# Varying a minibinder against a zinc ribbon domain-containing protein

A tyrosine stands out in a cysteine-bearing loop of the target, a zinc ribbon domain-containing protein. Beside it lies a largely hydrophobic helical surface, and a three-helix minibinder of 64 residues spans both.

Target sequence: MNYTIDEVKNILASKKSQICNLGISHTVLTVIQDLLEYQTPKNPLPNGTHKGFNNYCCPSCKRPLSAMCEDFQMPYCENCGQKINWNMKR

Starting binder: MSAKDERRIANLFAERIDLKAEGPSKKDLKELKSDFEEIHDIYKKNGVGKEMIAKIEALMEVLN

Structure prediction before any mutation:
């Protein structure tokens, strides 16, 4: 079946206690939860301007999101893997 | 990462979460390790998520 990220997050949350009782490592569940959370898009953090171009940081790891021009906006942080929502309106 | 890659990652875990109420077998744990290997490869081919890659690699070393 094709589940959305939100659907999978809800399924995992509803079964977390059951899964832990069945002996799946808390460490495995934590990595799964991180994977799903980082695929949930977040707005980039402003990091100043330079010659009329806005710079941004990753909202999760705070590293600069590559100094790309306005025509190239990476969908995922190269460092931590956070999905970036570039569809911002200000 | 493409929308196809994103859906593959999400559905891999959904398949595992829904499979068993009575708990994972050795086969289920081996398949889970294979799923993490597939996710690891998706991140690597896209050149993103260095820290996530490191987390997955550390997890795969702990998984027998």
């Amino acid at each position: 079946m094709n589940y959305t990220i939100d659907e999978v997050k809800n399924i995992l949350a509803s079964k977390k206690s059951q899964i832990c009782n069945l002996g799946i490592s808390h460490t495995v569940l934590t990595v799964i939860q991180d994977l799903l959370e980082y695929q949930t898009p977040k707005n980039p953090l402003p990091n100043g301007t330079h010659k009329g171009f806005n710079n941004y940081c990753c909202p999760s790891c705070k590293r600069p999101l590559s100094a790309m021009c306005e025509d190239f906006q990476m969908p995922y942080c190269e460092n931590c893997g956070q999905k970036i929502n570039w569809n911002m309106k200000r | 990462m493409s929308a196809k890659d994103e859906r593959r990652i999400a559905n891999l875990f959904a398949e595992r979460i829904d499979l068993k109420a009575e708990g994972p077998s050795k086969k289920d744990l081996k398949e889970l390790k294979s799923d993490f290997e597939e996710i690891h490869d998706i991140y690597k081919k896209n050149g993103v998520g260095k820290e996530m890659i490191a987390k997955i690699e550390a997890l795969m070393e702990v998984l027998n």

Every structure and binding effect described here is predicted by computation rather than measured. Each variant makes one binder mutation in the current lead, initially the starting design, and is compared with that lead.

## 1. What does G to N at position 49 do?

The variant is expected to be a much weaker binder. G49, in the loop before helix 3, forms backbone hydrogen bonds with target C77 and E78. With asparagine, the binder cannot be placed reliably. The loop may need glycine's small size or backbone freedom.

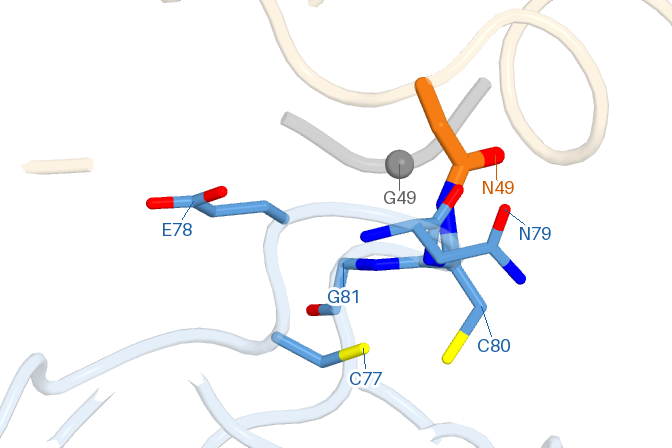
G to N at position 49 near target C77 and E78, with the old residue gray, the new orange and the target's blue. Dashes in these pictures mark polar contacts in a single prediction; a bond that most other predictions lack is treated as absent in the text.

## 2. How does F to K at position 36 fare?

Predicted affinity is far lower. F36 on helix 2 rests against target V28, V31, I32 and L35, whereas the lysine variant has no dependable placement. A positive charge may suit this hydrophobic patch poorly.

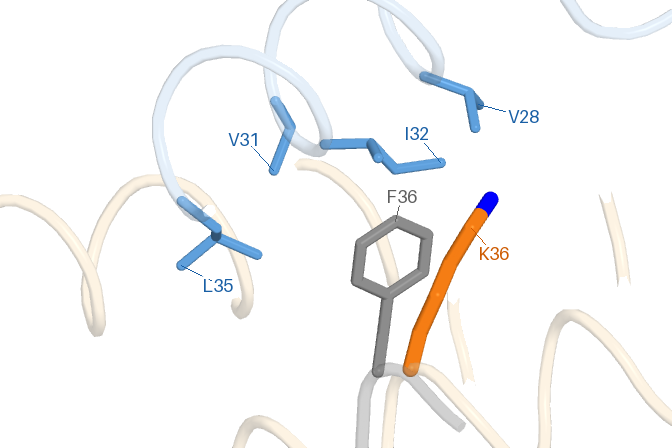
F to K at position 36, with target V28, V31, I32 and L35.

## 3. What follows from R to V at position 7?

Predicted binding hardly changes. R7 on helix 1 has no consistent partner, and valine only grazes target N2, so little is lost or gained.

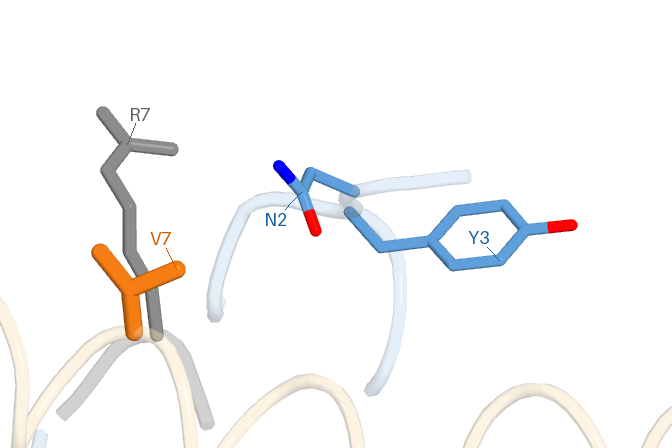
R to V at position 7, beside target N2 and Y3.

## 4. What about I to F at position 9?

This mutation is predicted to impair binding. I9 on helix 1 lies against target Q39, and phenylalanine leaves the binder's placement uncertain. The ring may be too bulky here.

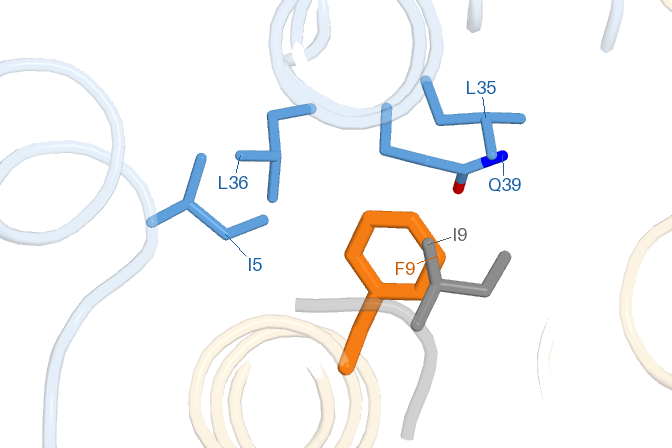
I to F at position 9, with target I5, L35, L36 and Q39.

## 5. How does K to E at position 50 compare?

The charge reversal is predicted to be harmless, with no gain. At the start of helix 3, either residue touches target N79 and hydrogen-bonds backbone to backbone with target E78 and N79. Such bonds need no particular side-chain charge.

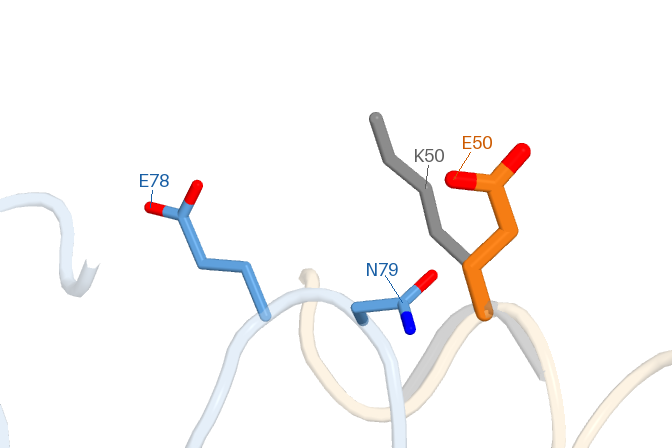
K to E at position 50, beside target E78 and N79.

## 6. What does I to N at position 9 do?

The result is a poorer predicted binder. Isoleucine's contact with target Q39 gives way to an unsettled model of the complex. Since both an aromatic and a polar replacement fall short, the position probably prefers a moderately sized aliphatic side chain.

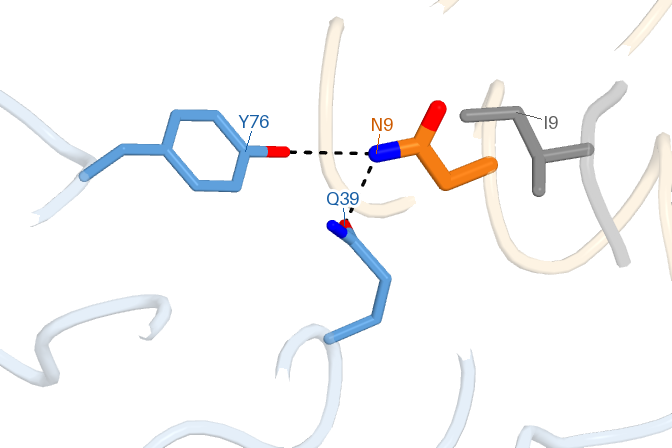
I to N at position 9, with target Q39 and Y76.

## 7. What happens with K to L at position 20?

Predicted affinity is much higher, and this variant becomes the current lead. K20, late in helix 1, has no stable contact. Leucine nestles against target I19, S25 and V28, and its backbone hydrogen-bonds to that serine. Elsewhere, binder Y43 gains a hydrogen bond to target Q39, and binder L63 meets target I24. Leucine probably covers a mostly nonpolar patch where burying lysine's charge would be costly.

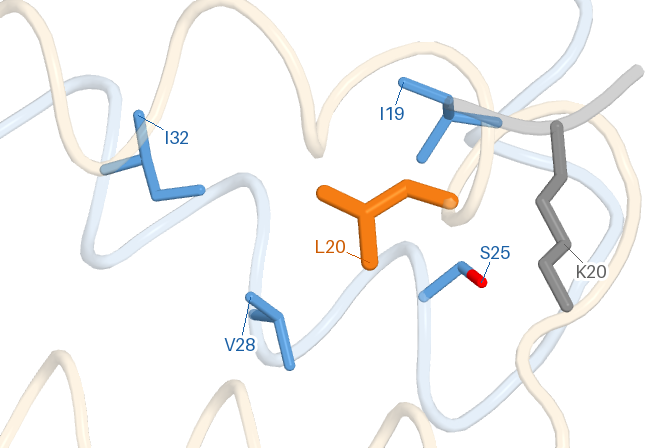
K to L at position 20 near target I19, S25 and V28, with the old binder overlaid on the new pose.

## 8. How does V to L at position 62 fare?

Expected binding stays about level. Valine, near the end of helix 3, skims target I24, and leucine also brushes target T27. Binder Y43 loses its hydrogen bond to target Q39, apparently at little cost. The lead keeps V62.

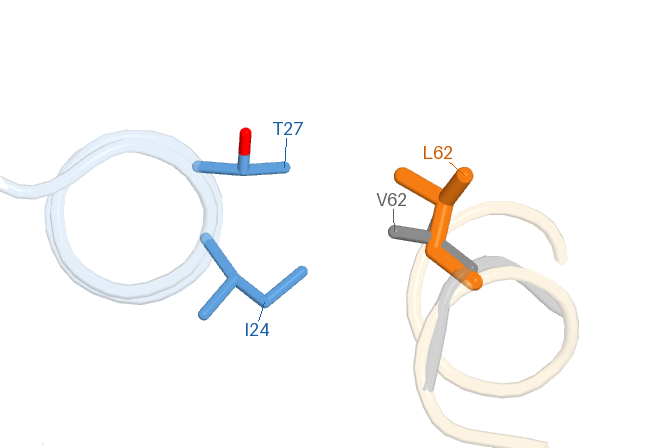
V to L at position 62, beside target I24 and T27.

## 9. What follows from L to I at position 29?

Predicted affinity is essentially unchanged. Leucine on helix 2 touches target I24, while isoleucine makes no lasting contact. Binder P24 picks up the same target residue, which may compensate.

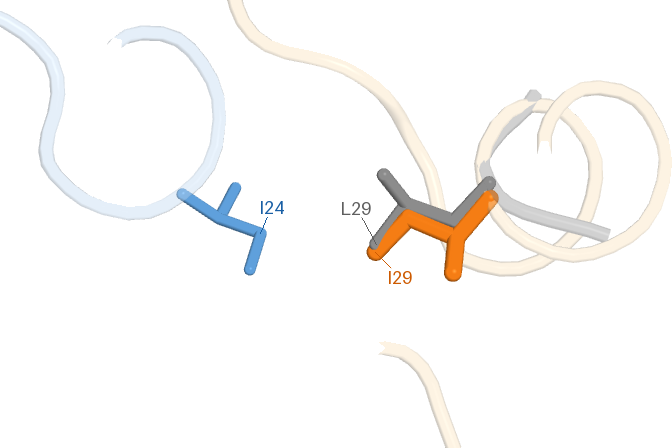
L to I at position 29, with target I24.

## 10. What about F to L at position 13?

This mutation is predicted to improve binding and joins the current lead. Both side chains reach from helix 1 to target I32, L35 and L36. Binder R7, A10 and A14 gain contacts with target N2, T4 and V8, respectively. Meanwhile, binder L20 loses its hydrogen bond to target S25, and binder F36 parts from target I32. The smaller, more flexible leucine may let helix 1 settle more comfortably.

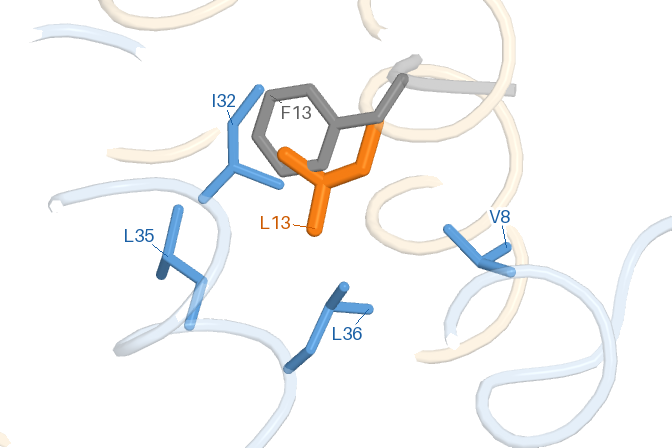
F to L at position 13, among target V8, I32, L35 and L36.

## 11. How does R to I at position 16 compare?

The variant is a better predicted binder and takes over as the current lead. Arginine on helix 1 only grazes target I32, whereas isoleucine sits against it, plausibly a better hydrophobic match. Binder I9 and A21 gain contacts with target Q39 and K15, although binder A10, A14 and I17 lose theirs with target T4, V8 and I11.

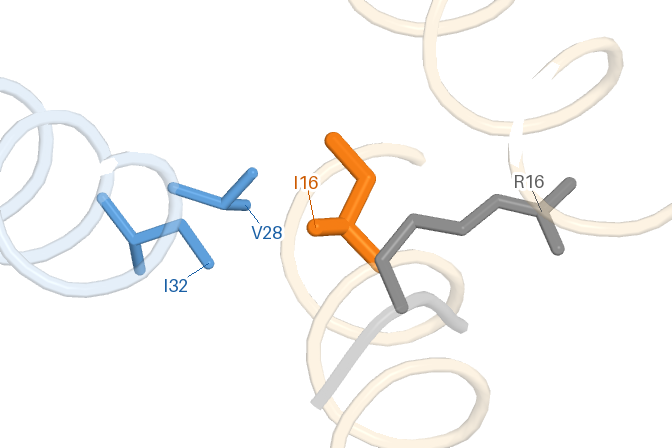
R to I at position 16, beside target V28 and I32.

## 12. What does Y to V at position 43 do?

Predicted affinity is lower. Y43 on helix 2 leans on target L35 and hydrogen-bonds to target Q39. Valine does neither, presumably because it is short and has no hydroxyl. Binder E6, I9 and A10 also lose packing against target Y76, Q39 and Y3.

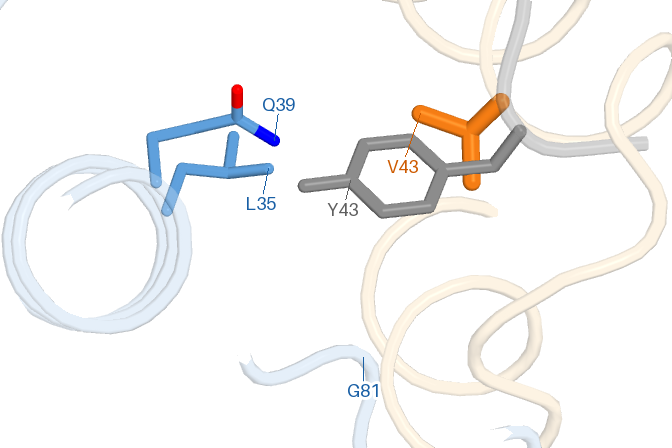
Y to V at position 43, with target L35, Q39 and G81.

## 13. How does G to N at position 49 fare in the current lead?

It is predicted to be harmful here too. Asparagine keeps the backbone bond to target E78 but loses the one to target C77. Binder V48 now touches target G81, yet binder K50 loses its backbone bond to target N79, among other losses. The two loops seem to pair less well.

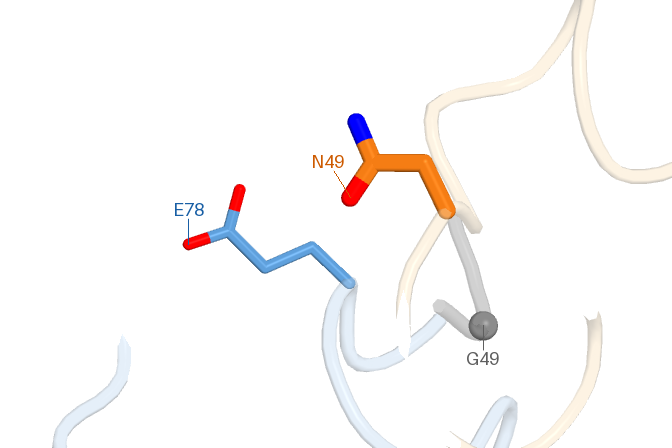
G to N at position 49 near target E78, with the old binder overlaid on the new pose.

## 14. What happens with G to K at position 49?

This variant is expected to be a weaker binder. Lysine likewise keeps only the backbone bond to target E78, and binder E6 loses its hold on target Y76. Two different side chains break the same bond to target C77, suggesting that the loop geometry depends on glycine.

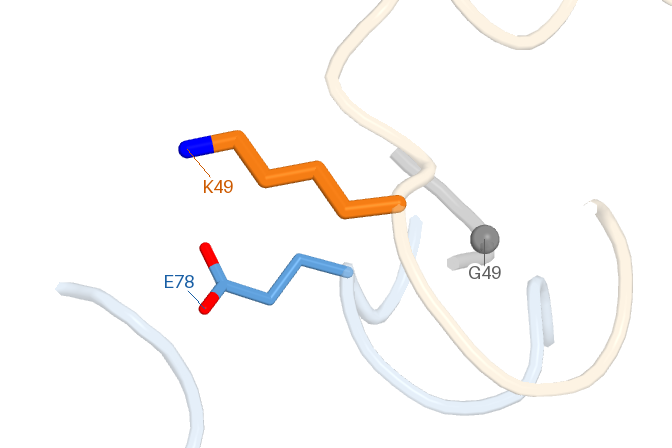
G to K at position 49 near target E78, with the old binder superposed on the new pose.

## 15. What follows from L to H at position 13?

Histidine is predicted to impair binding. It touches target I32, L35 and L36 just as leucine does, but brings a polar ring among nonpolar groups. Binder I9, A10 and I39 also lose contacts. Leucine outranks both rings tried, so shape may matter alongside polarity.

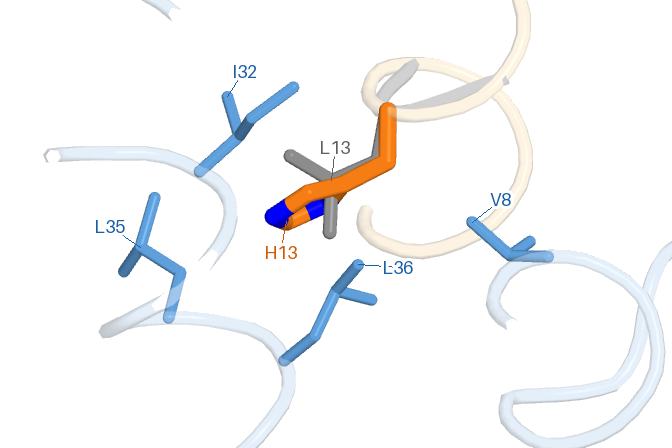
L to H at position 13, among target V8, I32, L35 and L36.

## 16. How does D to V at position 18 compare?

Predicted affinity is similar, so the lead keeps D18. Its salt bridge from helix 1 to target K15 becomes a packing contact with valine, and binder I17 regains target I11. The added packing may offset the lost charge pair.

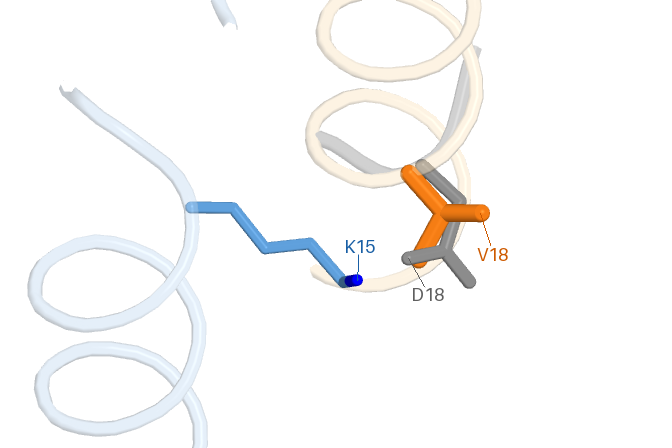
D to V at position 18, beside target K15.

## 17. What about R to S at position 7?

The predicted effect is neutral. Arginine brushes target N2 and Y3, while serine hydrogen-bonds to that asparagine. Binder F36 gains target L35, and binder A10 loses target I5. A hydrogen bond at the rim may add little because water competes for it.

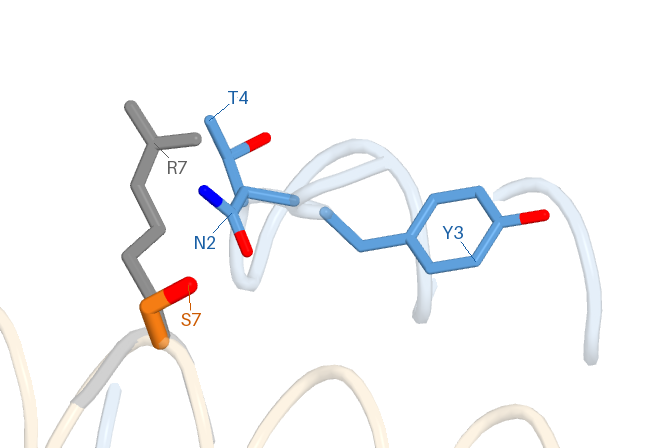
R to S at position 7, with target N2, Y3 and T4.

## 18. What does E to K at position 51 do?

The variant is expected to bind about equally well. Early in helix 3, lysine loses glutamate's side-chain hydrogen bond to target N79 but retains the backbone bond and packing, which appear to matter more.

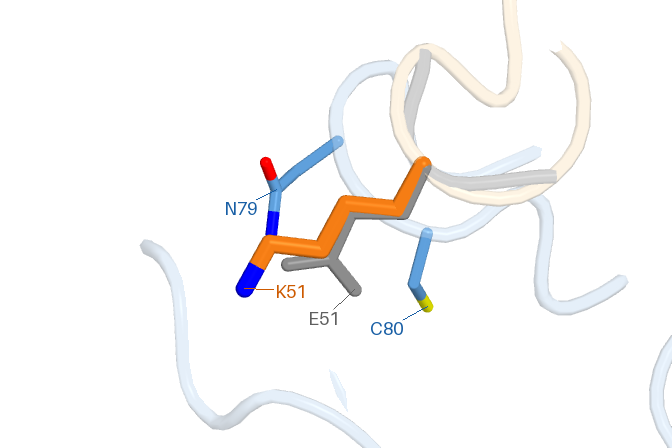
E to K at position 51, beside target N79 and C80.

## 19. How does F to E at position 36 fare?

Predicted affinity barely moves, and the lead keeps F36. The ring rests on target V28 and V31, while glutamate only skims these and target I32 and L35. The contacts do not explain why glutamate is tolerated when lysine is so costly. Both the charge and the surrounding design differ between those variants.

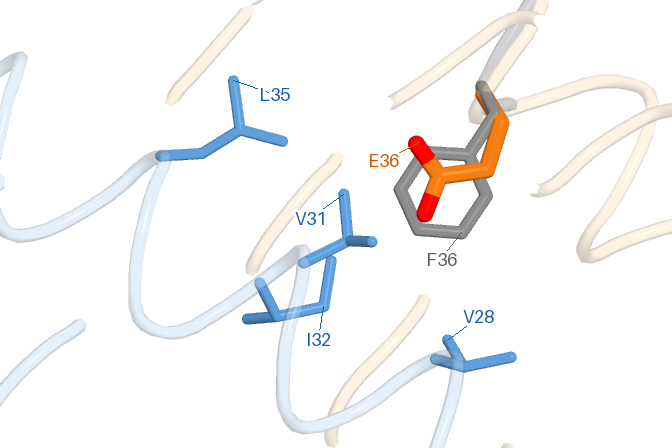
F to E at position 36, with target V28, V31, I32 and L35.

## What this target wants from a binder

The best design combines K to L at position 20, F to L at position 13 and R to I at position 16. It is a far better predicted binder than the start, with a confidently modelled interface.

Final binder: MSAKDERRIANLLAEIIDLLAEGPSKKDLKELKSDFEEIHDIYKKNGVGKEMIAKIEALMEVLN

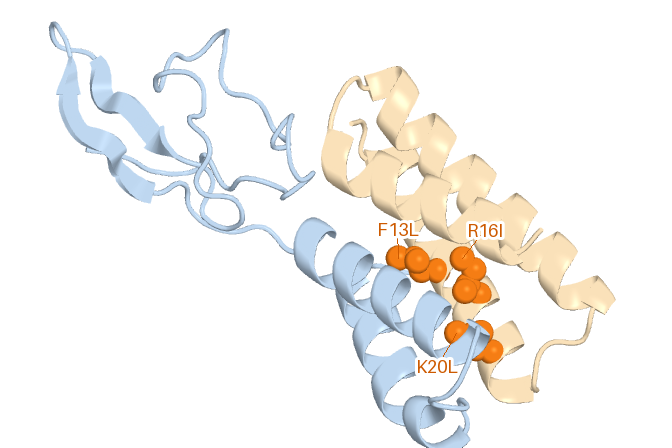
The final complex, with the target pale blue, the binder pale orange and the mutated side chains as orange spheres.

The predictions favor aliphatic side chains along binder helix 1: I9 against target Q39, and L13, I16 and L20 over the hydrophobic surface around target I19, V28, I32 and L35. On helix 2, they favor tyrosine's reach at position 43. Glycine at binder position 49 appears to support backbone pairing with the target loop beside Y76.

Binder positions 7, 18, 29, 50, 51 and 62 tolerate the replacements tried. The predictions argue against phenylalanine or asparagine at 9, either tested ring at 13, the original positive charges at 16 and 20, valine at 43 and added side chains at 49. They also disfavor lysine at 36, at least in the starting design.